# Tuning an antibody against an ACT domain-containing protein

The target is an ACT domain-containing protein from Flavobacteriaceae, possibly just one domain of it. The site spans a helix, neighbouring strands and a glycine-rich turn, and the binder is an antibody Fv. Structures and binding outcomes here are all predictions; nothing has been measured.

Target sequence: MNEELSKVVVTLNNKKGIDGLLNTAERFGATQITNYEGIGGRPVFEFSIVAAKEDKFAAALKSEFVDVTAKK

Starting Fv: VH: EVQLVESGAEVKKPGASVKVSCKASGYTYKYYGIHWVRQAPGQRLEWMGWISFYFGNAKYSQKFQDRVTITRDTSASTAYMELSSLRSEDTAIYYCARPDNYYDDDDDDDDDEALEYWGQGTLVTVSS VL: QSALTQPASVSGSPGQSITISCTGTSSNIGNYDYVSWFQQHPGKAPKLMLYDVSKRPSGVSSRFSGSKSGNTASLTISGLQAEDEADYYCSSNTEDGRRVFGGGTKLTVL

Here is the predicted structure of the unmutated complex.
Amino acid sequence: MNEELSKVVVTLNNKKGIDGLLNTAERFGATQITNYEGIGGRPVFEFSIVAAKEDKFAAALKSEFVDVTAKK
Amino acid sequence: EVQLVESGAEVKKPGASVKVSCKASGYTYKYYGIHWVRQAPGQRLEWMGWISFYFGNAKYSQKFQDRVTITRDTSASTAYMELSSLRSEDTAIYYCARPDNYYDDDDDDDDDEALEYWGQGTLVTVSS
Amino acid sequence: QSALTQPASVSGSPGQSITISCTGTSSNIGNYDYVSWFQQHPGKAPKLMLYDVSKRPSGVSSRFSGSKSGNTASLTISGLQAEDEADYYCSSNTEDGRRVFGGGTKLTVL
Repeated sequence: MNEELSKVVVTLNNKKGIDGLLNTAERFGATQITNYEGIGGRPVFEFSIVAAKEDKFAAALKSEFVDVTAKK
Repeated sequence: EVQLVESGAEVKKPGASVKVSCKASGYTYKYYGIHWVRQAPGQRLEWMGWISFYFGNAKYSQKFQDRVTITRDTSASTAYMELSSLRSEDTAIYYCARPDNYYDDDDDDDDDEALEYWGQGTLVTVSS
Repeated sequence: QSALTQPASVSGSPGQSITISCTGTSSNIGNYDYVSWFQQHPGKAPKLMLYDVSKRPSGVSSRFSGSKSGNTASLTISGLQAEDEADYYCSSNTEDGRRVFGGGTKLTVL
């Protein structure tokens, strides 16, 4: 059956967190759609992920990164 | 010490193209993008676009998107801005800049005397 | 492309205080605390004077201060000195990853 995809928008407070973010995304099968420098020059990433994994991905981001904001 | 060093001044004829380089040194360049900003004589600063060193993707101002291409060479720590179909109004100083993300308050690295670094500027003169 | 609005010029005498305004929208100034200010002397690249509305980089004089109210950010220079005569620009990023600058303000010290 088709798996539903969800979009997760992640803003980092530190550009040096990029490597760690990409490692976490890989572990959860999240695929990077795009990136840019958002408000305040903060790195913004948009990921596609299977909807069933979204909450676990968001929880992992919160537990592994001190200053990250994840939202749908 | 963080430095952005741009290529030398250029004189071009209308209809030609120009490619300005911006070599970065003194920091871990892969985490920082490069912005391109120009300033015509007596005019305001005008944002042209940005490139990610990490991913190589670029974002352009709507005004320039049809004529500008921004690229990078990671092995040379260098970003490039190419502007085509030059007109006399493209006479300007072209800057590269590296904005910083100085919002990490607990980083005890001794980076960041300045939070944003600018190249020295490249004068491009377009004359018939 | 939206620009931030600044007065074209301001002037002051040595020792006085002056304020330069920078007006945008809720989406680039009002809802966020991420405005930067640059000083530019003739023939030189811009120099960052303030970031995050009111924070000073190391080496920038405390005579430079910043504030924000609604959609308007302000740069205040106290104890005005001759070397403060320059062009001043505000800047912010948009939510979609563009960078915007104000039109610049020429400060004259009389």

Numbering runs sequentially along each chain, rather than by an antibody scheme. Antibody residues are marked VH or VL, and unmarked residues are the target's. Each variant is built on the running best, initially the starting Fv, and compared with it.

## 1. CDR-H3 and CDR-L1

VH aspartate 104 goes to glutamate, VH aspartate 109 to glutamine and VL tyrosine 34 to arginine. Only the tyrosine has steady contacts, with Ile39, Gly40 and Arg42. The variant ranks far worse and has no reliable pose. Positive charge near Arg42 is one possible cause.

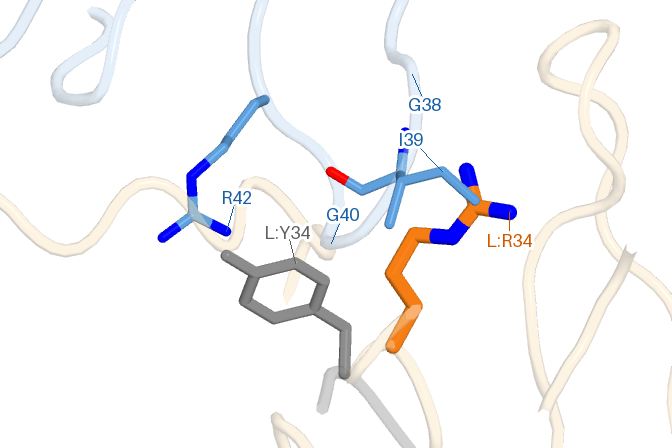
VL tyrosine 34 to arginine, overlaid on the earlier pose near Ile39, Gly40 and Arg42, with the old side chain gray, the new orange and the target blue. Each close-up shows one of several predicted models, with close polar atoms joined by dashes; some don't hold up in repeat predictions, and the text doesn't count them.

## 2. CDR-H1 and CDR-H3

VH glycine 33, which grazes Glu37, becomes valine. VH tyrosine 103, lying against Asn13, Asn14 and Arg42, becomes lysine. Together they are predicted to diminish binding sharply, leaving the placement uncertain. Valine may lack room, or lysine may be repelled by Arg42.

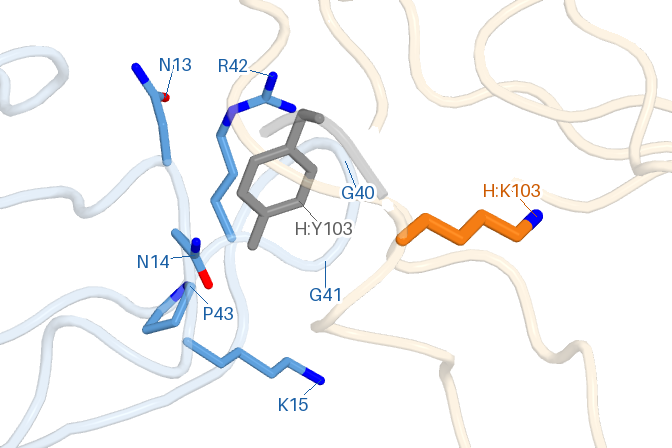
VH tyrosine 103 to lysine, overlaid on the earlier pose near Asn13, Asn14 and Arg42.

## 3. CDR-H2 and CDR-L3

The mutations are VH serine 52 to asparagine, VL glutamate 95 to aspartate and VL arginine 99 to glutamine. The serine brushes Asn35, the glutamate rests on Ile39, and the arginine has no steady partner. This ranks much worse, without a dependable pose. The shorter aspartate might not reach Ile39.

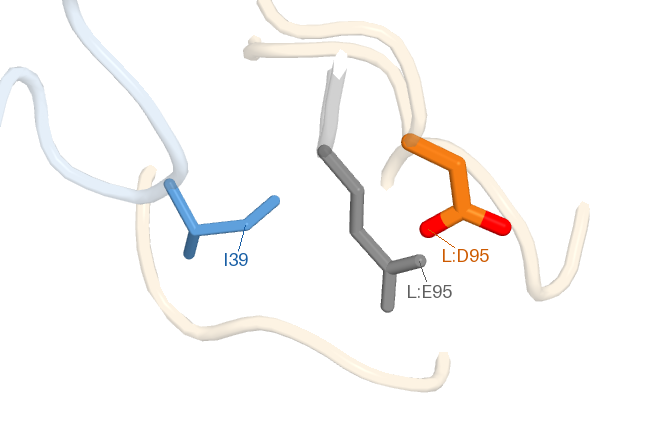
VL glutamate 95 to aspartate, overlaid on the earlier pose beside Ile39.

## 4. CDR-H3, CDR-L1 and CDR-L3

VH aspartate 111, just touching Lys16, changes to glutamine. VL tyrosine 34, against Ile39, Gly40 and Arg42, changes to phenylalanine, and VL threonine 94, skimming Gly38 and Ile39, to histidine. The set is predicted to impair binding severely. No clear pose emerges, and keeping a ring at VL 34 is evidently not enough in this combination.

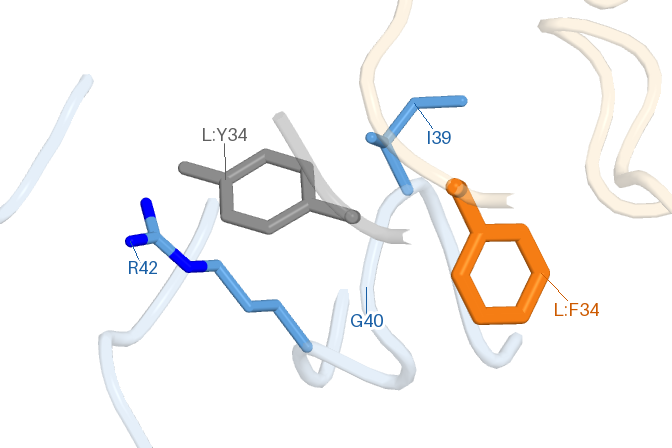
VL tyrosine 34 to phenylalanine, with Ile39, Gly40 and Arg42.

## 5. CDR-H1, CDR-H2 and CDR-L1

VH tyrosine 32 and VH tyrosine 54 each go to phenylalanine, and VL tyrosine 34 to asparagine. The first contacts Lys15; the second touches Ile18 and Leu22 and hydrogen-bonds to Asp19; the third covers Ile39, Gly40 and Arg42. The result ranks worse, with an uncertain pose. Losing the hydroxyl by Asp19 or the ring by Ile39 could explain it.

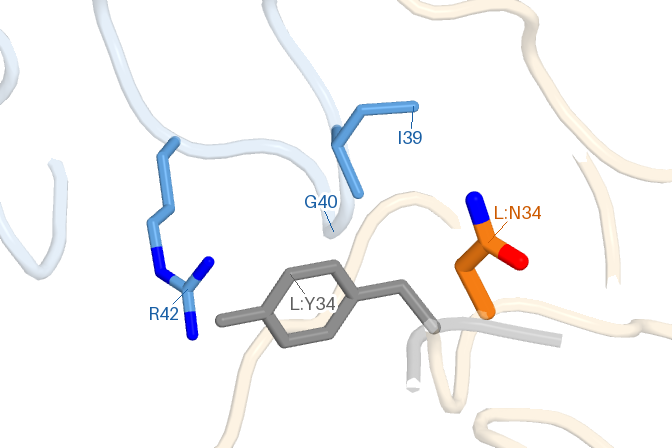
VL tyrosine 34 to asparagine, with Ile39, Gly40 and Arg42.

## 6. CDR-H3

VH asparagine 101, which leans on Lys15, becomes aspartate. This is predicted to diminish binding, and the complex is not reliably placed. An acid beside lysine looks sensible, so the contacts don't explain the result on this background.

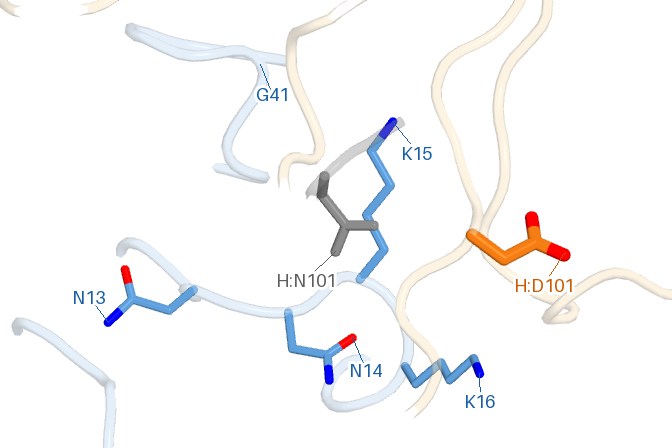
VH asparagine 101 to aspartate, overlaid on the earlier pose near Asn14, Lys15 and Lys16.

## 7. CDR-H2, CDR-H3 and CDR-L3

VH serine 52 to asparagine and VL glutamate 95 to aspartate return, joined by VH proline 99 to leucine. The originals respectively brush Asn35, rest on Ile39 and graze Lys15. The variant ranks far worse, with no trustworthy pose. The pair shared with variant 3 is a natural suspect.

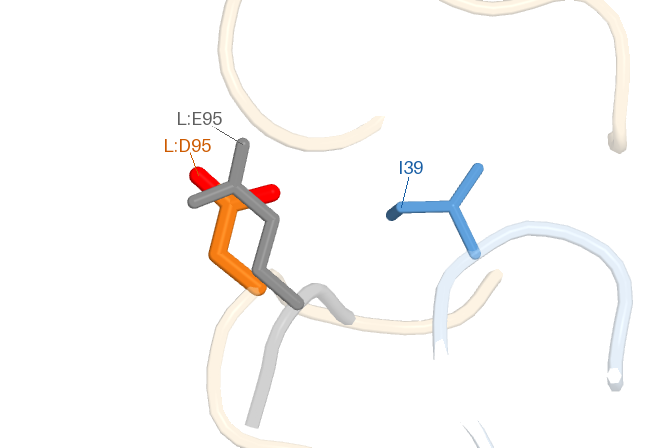
VL glutamate 95 to aspartate, beside Ile39.

## 8. CDR-L1 and CDR-L3

VL tyrosine 32, against Ile39, goes to phenylalanine. VL asparagine 93, hydrogen-bonded to the backbone of Glu37 and Gly38, goes to leucine. The pair is predicted to impair binding greatly, and the pose is unresolved. Leucine's side chain cannot hydrogen-bond, which may leave that backbone unsatisfied.

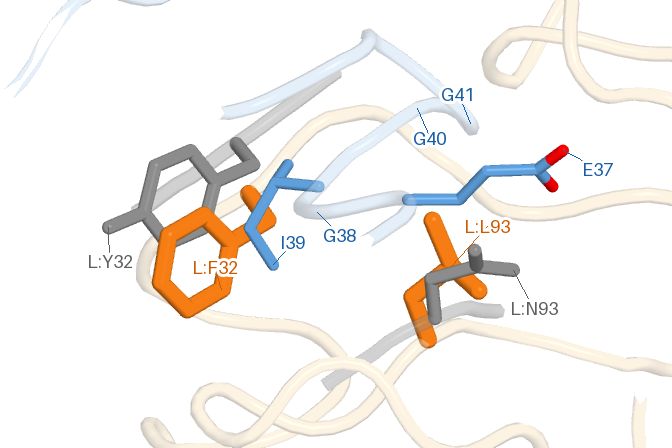
VL asparagine 93 to leucine and VL tyrosine 32 to phenylalanine, overlaid on the earlier pose near Glu37, Gly38 and Ile39.

## 9. All three VH loops

In VH, glycine 33 becomes alanine, phenylalanine 55 leucine and tyrosine 103 methionine. The glycine grazes Glu37, the phenylalanine nestles among Leu22, Gln32, Asn35 and Phe45, and the tyrosine meets Asn13, Asn14 and Arg42. This ranks much worse and docks ambiguously, perhaps because two broad aromatic surfaces disappear together.

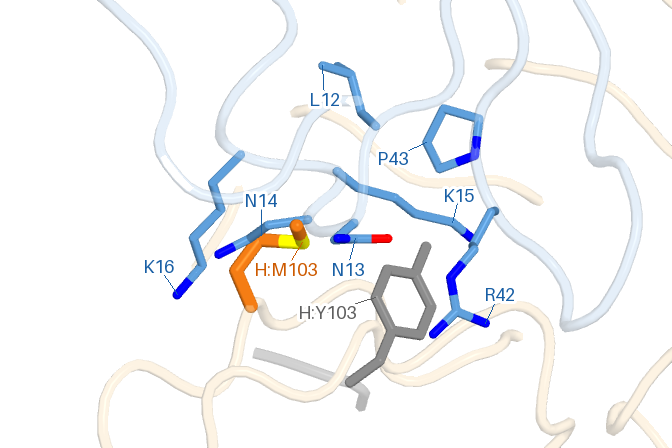
VH tyrosine 103 to methionine, overlaid on the earlier pose near Asn13, Asn14 and Arg42.

## 10. Three VH aromatics

In VH, tyrosine 32 (on Lys15) changes to aspartate, phenylalanine 55 (by Leu22 and Phe45) to tyrosine, and tyrosine 103 (by Asn14 and Arg42) to tryptophan. The combination is predicted to diminish binding steeply, with no settled pose. An added hydroxyl may suit the greasy patch poorly, or tryptophan may be too bulky.

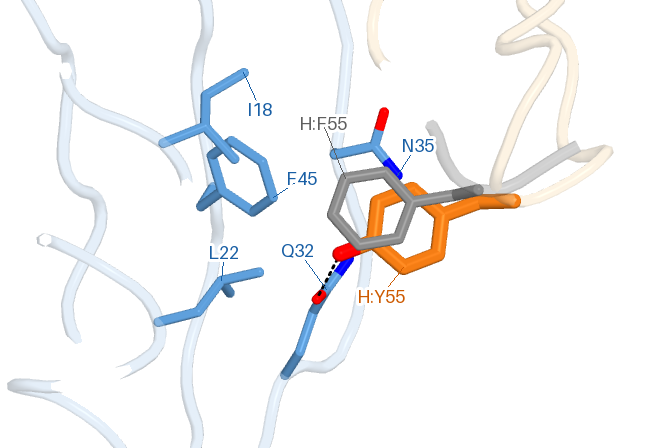
VH phenylalanine 55 to tyrosine, with Ile18, Leu22, Gln32, Asn35 and Phe45.

## 11. CDR-L3

VL asparagine 93, bonded to the Glu37 and Gly38 backbone, goes to glutamine. Alone, this ranks far worse and yields no dependable pose. The amide survives, but an extra methylene may carry it past its partners in this arrangement.

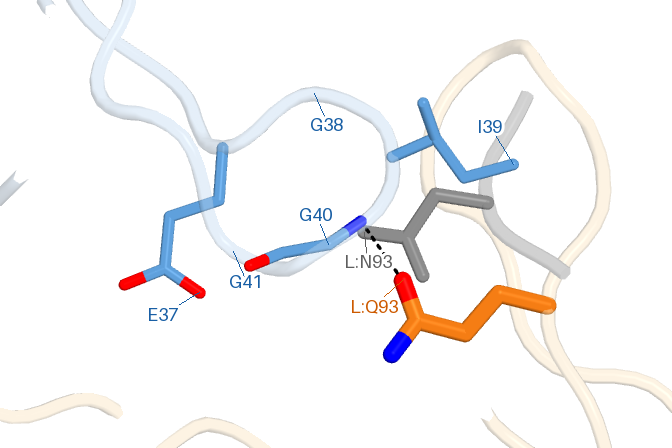
VL asparagine 93 to glutamine, with Glu37, Gly38, Ile39 and Gly40.

## 12. CDR-H2, CDR-H3 and CDR-L3

VH phenylalanine 55 becomes leucine, VH tyrosine 103 asparagine and VL threonine 94 serine. The rings contact the Leu22 and Arg42 patches respectively, while the threonine skims Gly38 and Ile39. These mutations are predicted to impair binding heavily, leaving the pose in doubt. All three shrink, so lost packing is plausible.

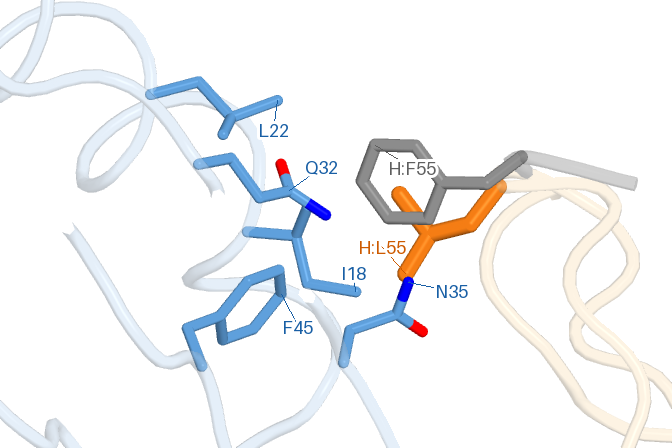
VH phenylalanine 55 to leucine, overlaid on the earlier pose near Leu22, Asn35 and Phe45.

## 13. CDR-H1 and CDR-H2

In VH, tyrosine 31 goes to histidine, serine 52 (near Asn35) to asparagine and tyrosine 54 to alanine. Both tyrosines hydrogen-bond to Asp19; the first also touches Lys15 and Lys16, the second Ile18 and Leu22. The variant ranks far worse, with no clear pose. Removing both hydroxyls probably loosens the hold on the helix.

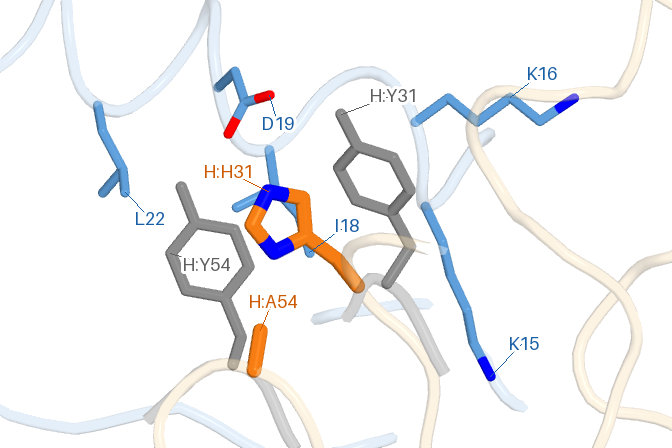
VH tyrosine 31 to histidine and VH tyrosine 54 to alanine, overlaid on the earlier pose near Lys15, Ile18, Asp19 and Leu22.

## 14. CDR-H3

VH proline 99, which grazes Lys15, changes to arginine. This is predicted to boost binding and becomes the running best.

The arginine lies against Glu37 and Gly41, forming a salt bridge with the former and a hydrogen bond to the latter's backbone. Its reach and charged, hydrogen-donating tip likely account for the gain. Elsewhere, VH Tyr29 takes over packing on Lys15 from VH Tyr31 and bonds to that lysine's backbone.

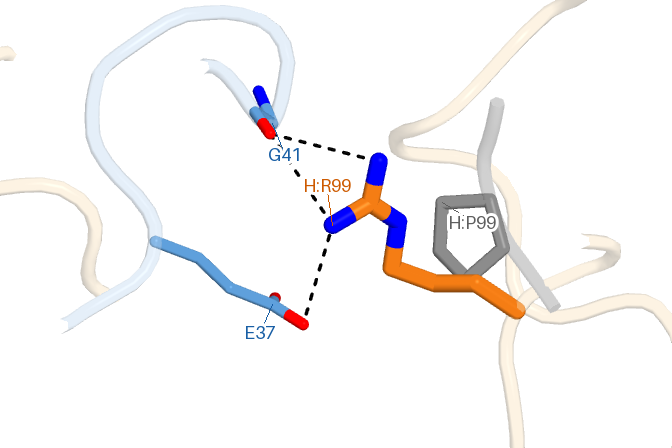
VH proline 99 to arginine, with Glu37 and Gly41.

## 15. CDR-H1 and CDR-H3

In VH, tyrosine 29 (on Lys15) becomes phenylalanine, arginine 99 (engaging Glu37 and Gly41) valine, and aspartate 112 (without steady contacts) serine. This ranks much worse than the running best, and the pose turns unreliable. Valine can make neither of arginine's polar interactions, the likeliest cause.

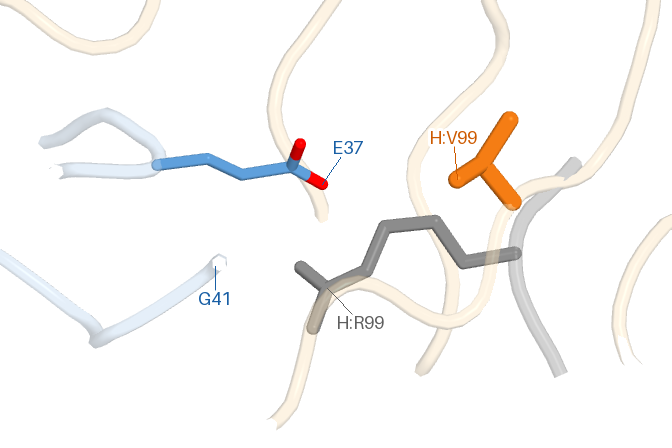
VH arginine 99 to valine, overlaid on the earlier pose near Glu37 and Gly41.

## 16. CDR-H2, CDR-H3 and CDR-L3

VH asparagine 57 goes to serine, VH tyrosine 102 to aspartate and VL asparagine 93 to glutamine. The first hydrogen-bonds to Asn35, backbone included, the second has no steady contact, and the third now rests on Ile39. The trio is predicted to improve binding, and all three join the running best.

VH Ser57 touches Asn35 and keeps a hydrogen bond, while VH Asp102 finds no steady partner. VL Gln93 stays on Ile39 and adds a bond to the Gly40 backbone. Given variant 11, glutamine's fit may depend on VH Arg99 or the accompanying mutations; none can be credited alone.

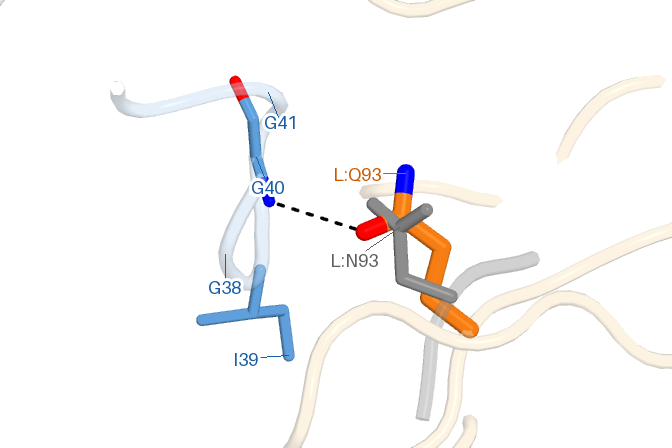
VL asparagine 93 to glutamine, with Gly38, Ile39, Gly40 and Gly41.

## 17. CDR-H2 and CDR-L1

VH serine 52, brushing Asn35, and VL tyrosine 34 both change to asparagine. The tyrosine covers Ile39 and Gly40 and now hydrogen-bonds to Arg42. The pair ranks far worse, without a convincing pose. Asparagine may be too large at the first position or too small at the second.

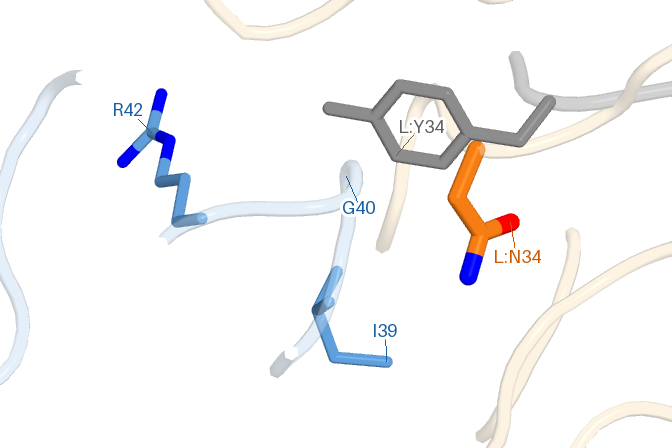
VL tyrosine 34 to asparagine, with Ile39, Gly40 and Arg42.

## 18. CDR-H1 and CDR-H3

VH tyrosine 32, by now without steady contacts, and VH asparagine 101, just touching Lys15, both become aspartate. The variant ranks better, and both mutations are kept.

VH Asp101 packs against Lys15 and forms a salt bridge, while VH Asp32 grazes the same lysine. VH Tyr29 loses its backbone bond there. Each mutation appeared earlier in a lower-ranked variant, so context seems to matter. Perhaps the acids now offset VH Arg99, whose positive charge sits close to Lys15.

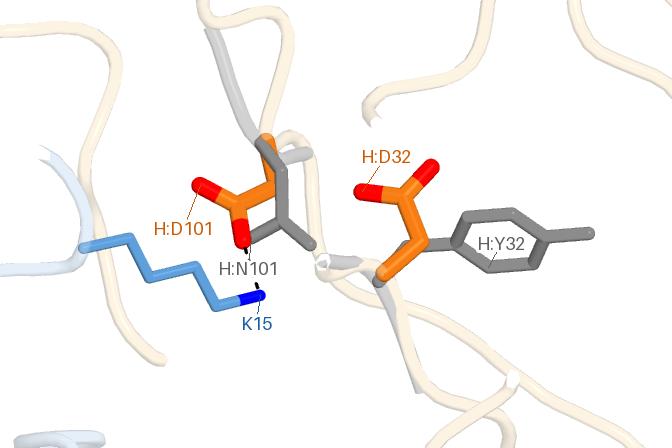
VH asparagine 101 to aspartate and VH tyrosine 32 to aspartate, with Lys15.

## The resulting design

Variant 18 is the overall best, ranking far better than the start with a confidently predicted interface. It carries VH Asp32, Ser57, Arg99, Asp101 and Asp102, plus VL Gln93.

Final Fv: VH: EVQLVESGAEVKKPGASVKVSCKASGYTYKYDGIHWVRQAPGQRLEWMGWISFYFGSAKYSQKFQDRVTITRDTSASTAYMELSSLRSEDTAIYYCARRDDDYDDDDDDDDDEALEYWGQGTLVTVSS VL: QSALTQPASVSGSPGQSITISCTGTSSNIGNYDYVSWFQQHPGKAPKLMLYDVSKRPSGVSSRFSGSKSGNTASLTISGLQAEDEADYYCSSQTEDGRRVFGGGTKLTVL

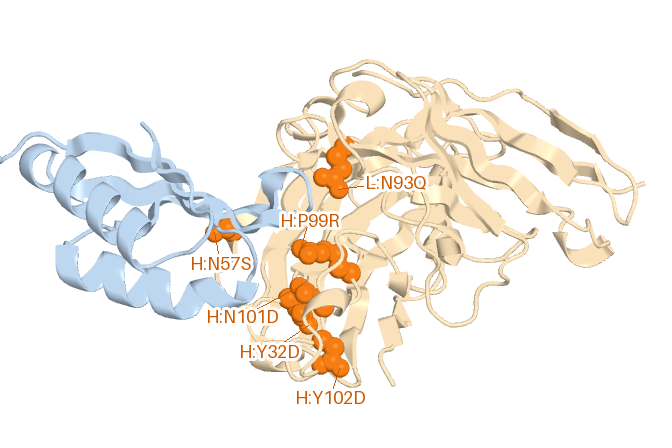
The final complex, with the target pale blue, the binder pale orange and side chains that differ from the start as orange spheres.

## What the predictions favor

Glu37 favors positive charge and hydrogen-bond donors. VH Arg99, the only mutation shown to help alone, salt-bridges it, as does VL Arg99, while VH His35 and VH Trp50 add hydrogen bonds. On the helix, VH Lys30 and VH Tyr31 engage Asp19, and Lys15 takes an acid at VH 101 once the surrounding mutations are present.

Aromatics supply much of the packing: VH Phe55 on Ile18, Leu22 and Phe45, VH Tyr103 now on Lys15 and Lys16, and VL Tyr32 and VL Tyr34 on Ile39. Polar side chains suit Asn35 (VH Ser57) and the Gly40 backbone (VL Gln93, again depending on context).

The predictions argue against replacing VH Phe55, VH Tyr103 or VL Tyr34, enlarging VH Gly33 or VH Ser52, and putting an aliphatic residue at VH 99 or VL 93. Those changes always came with others, so the individual blame remains an inference.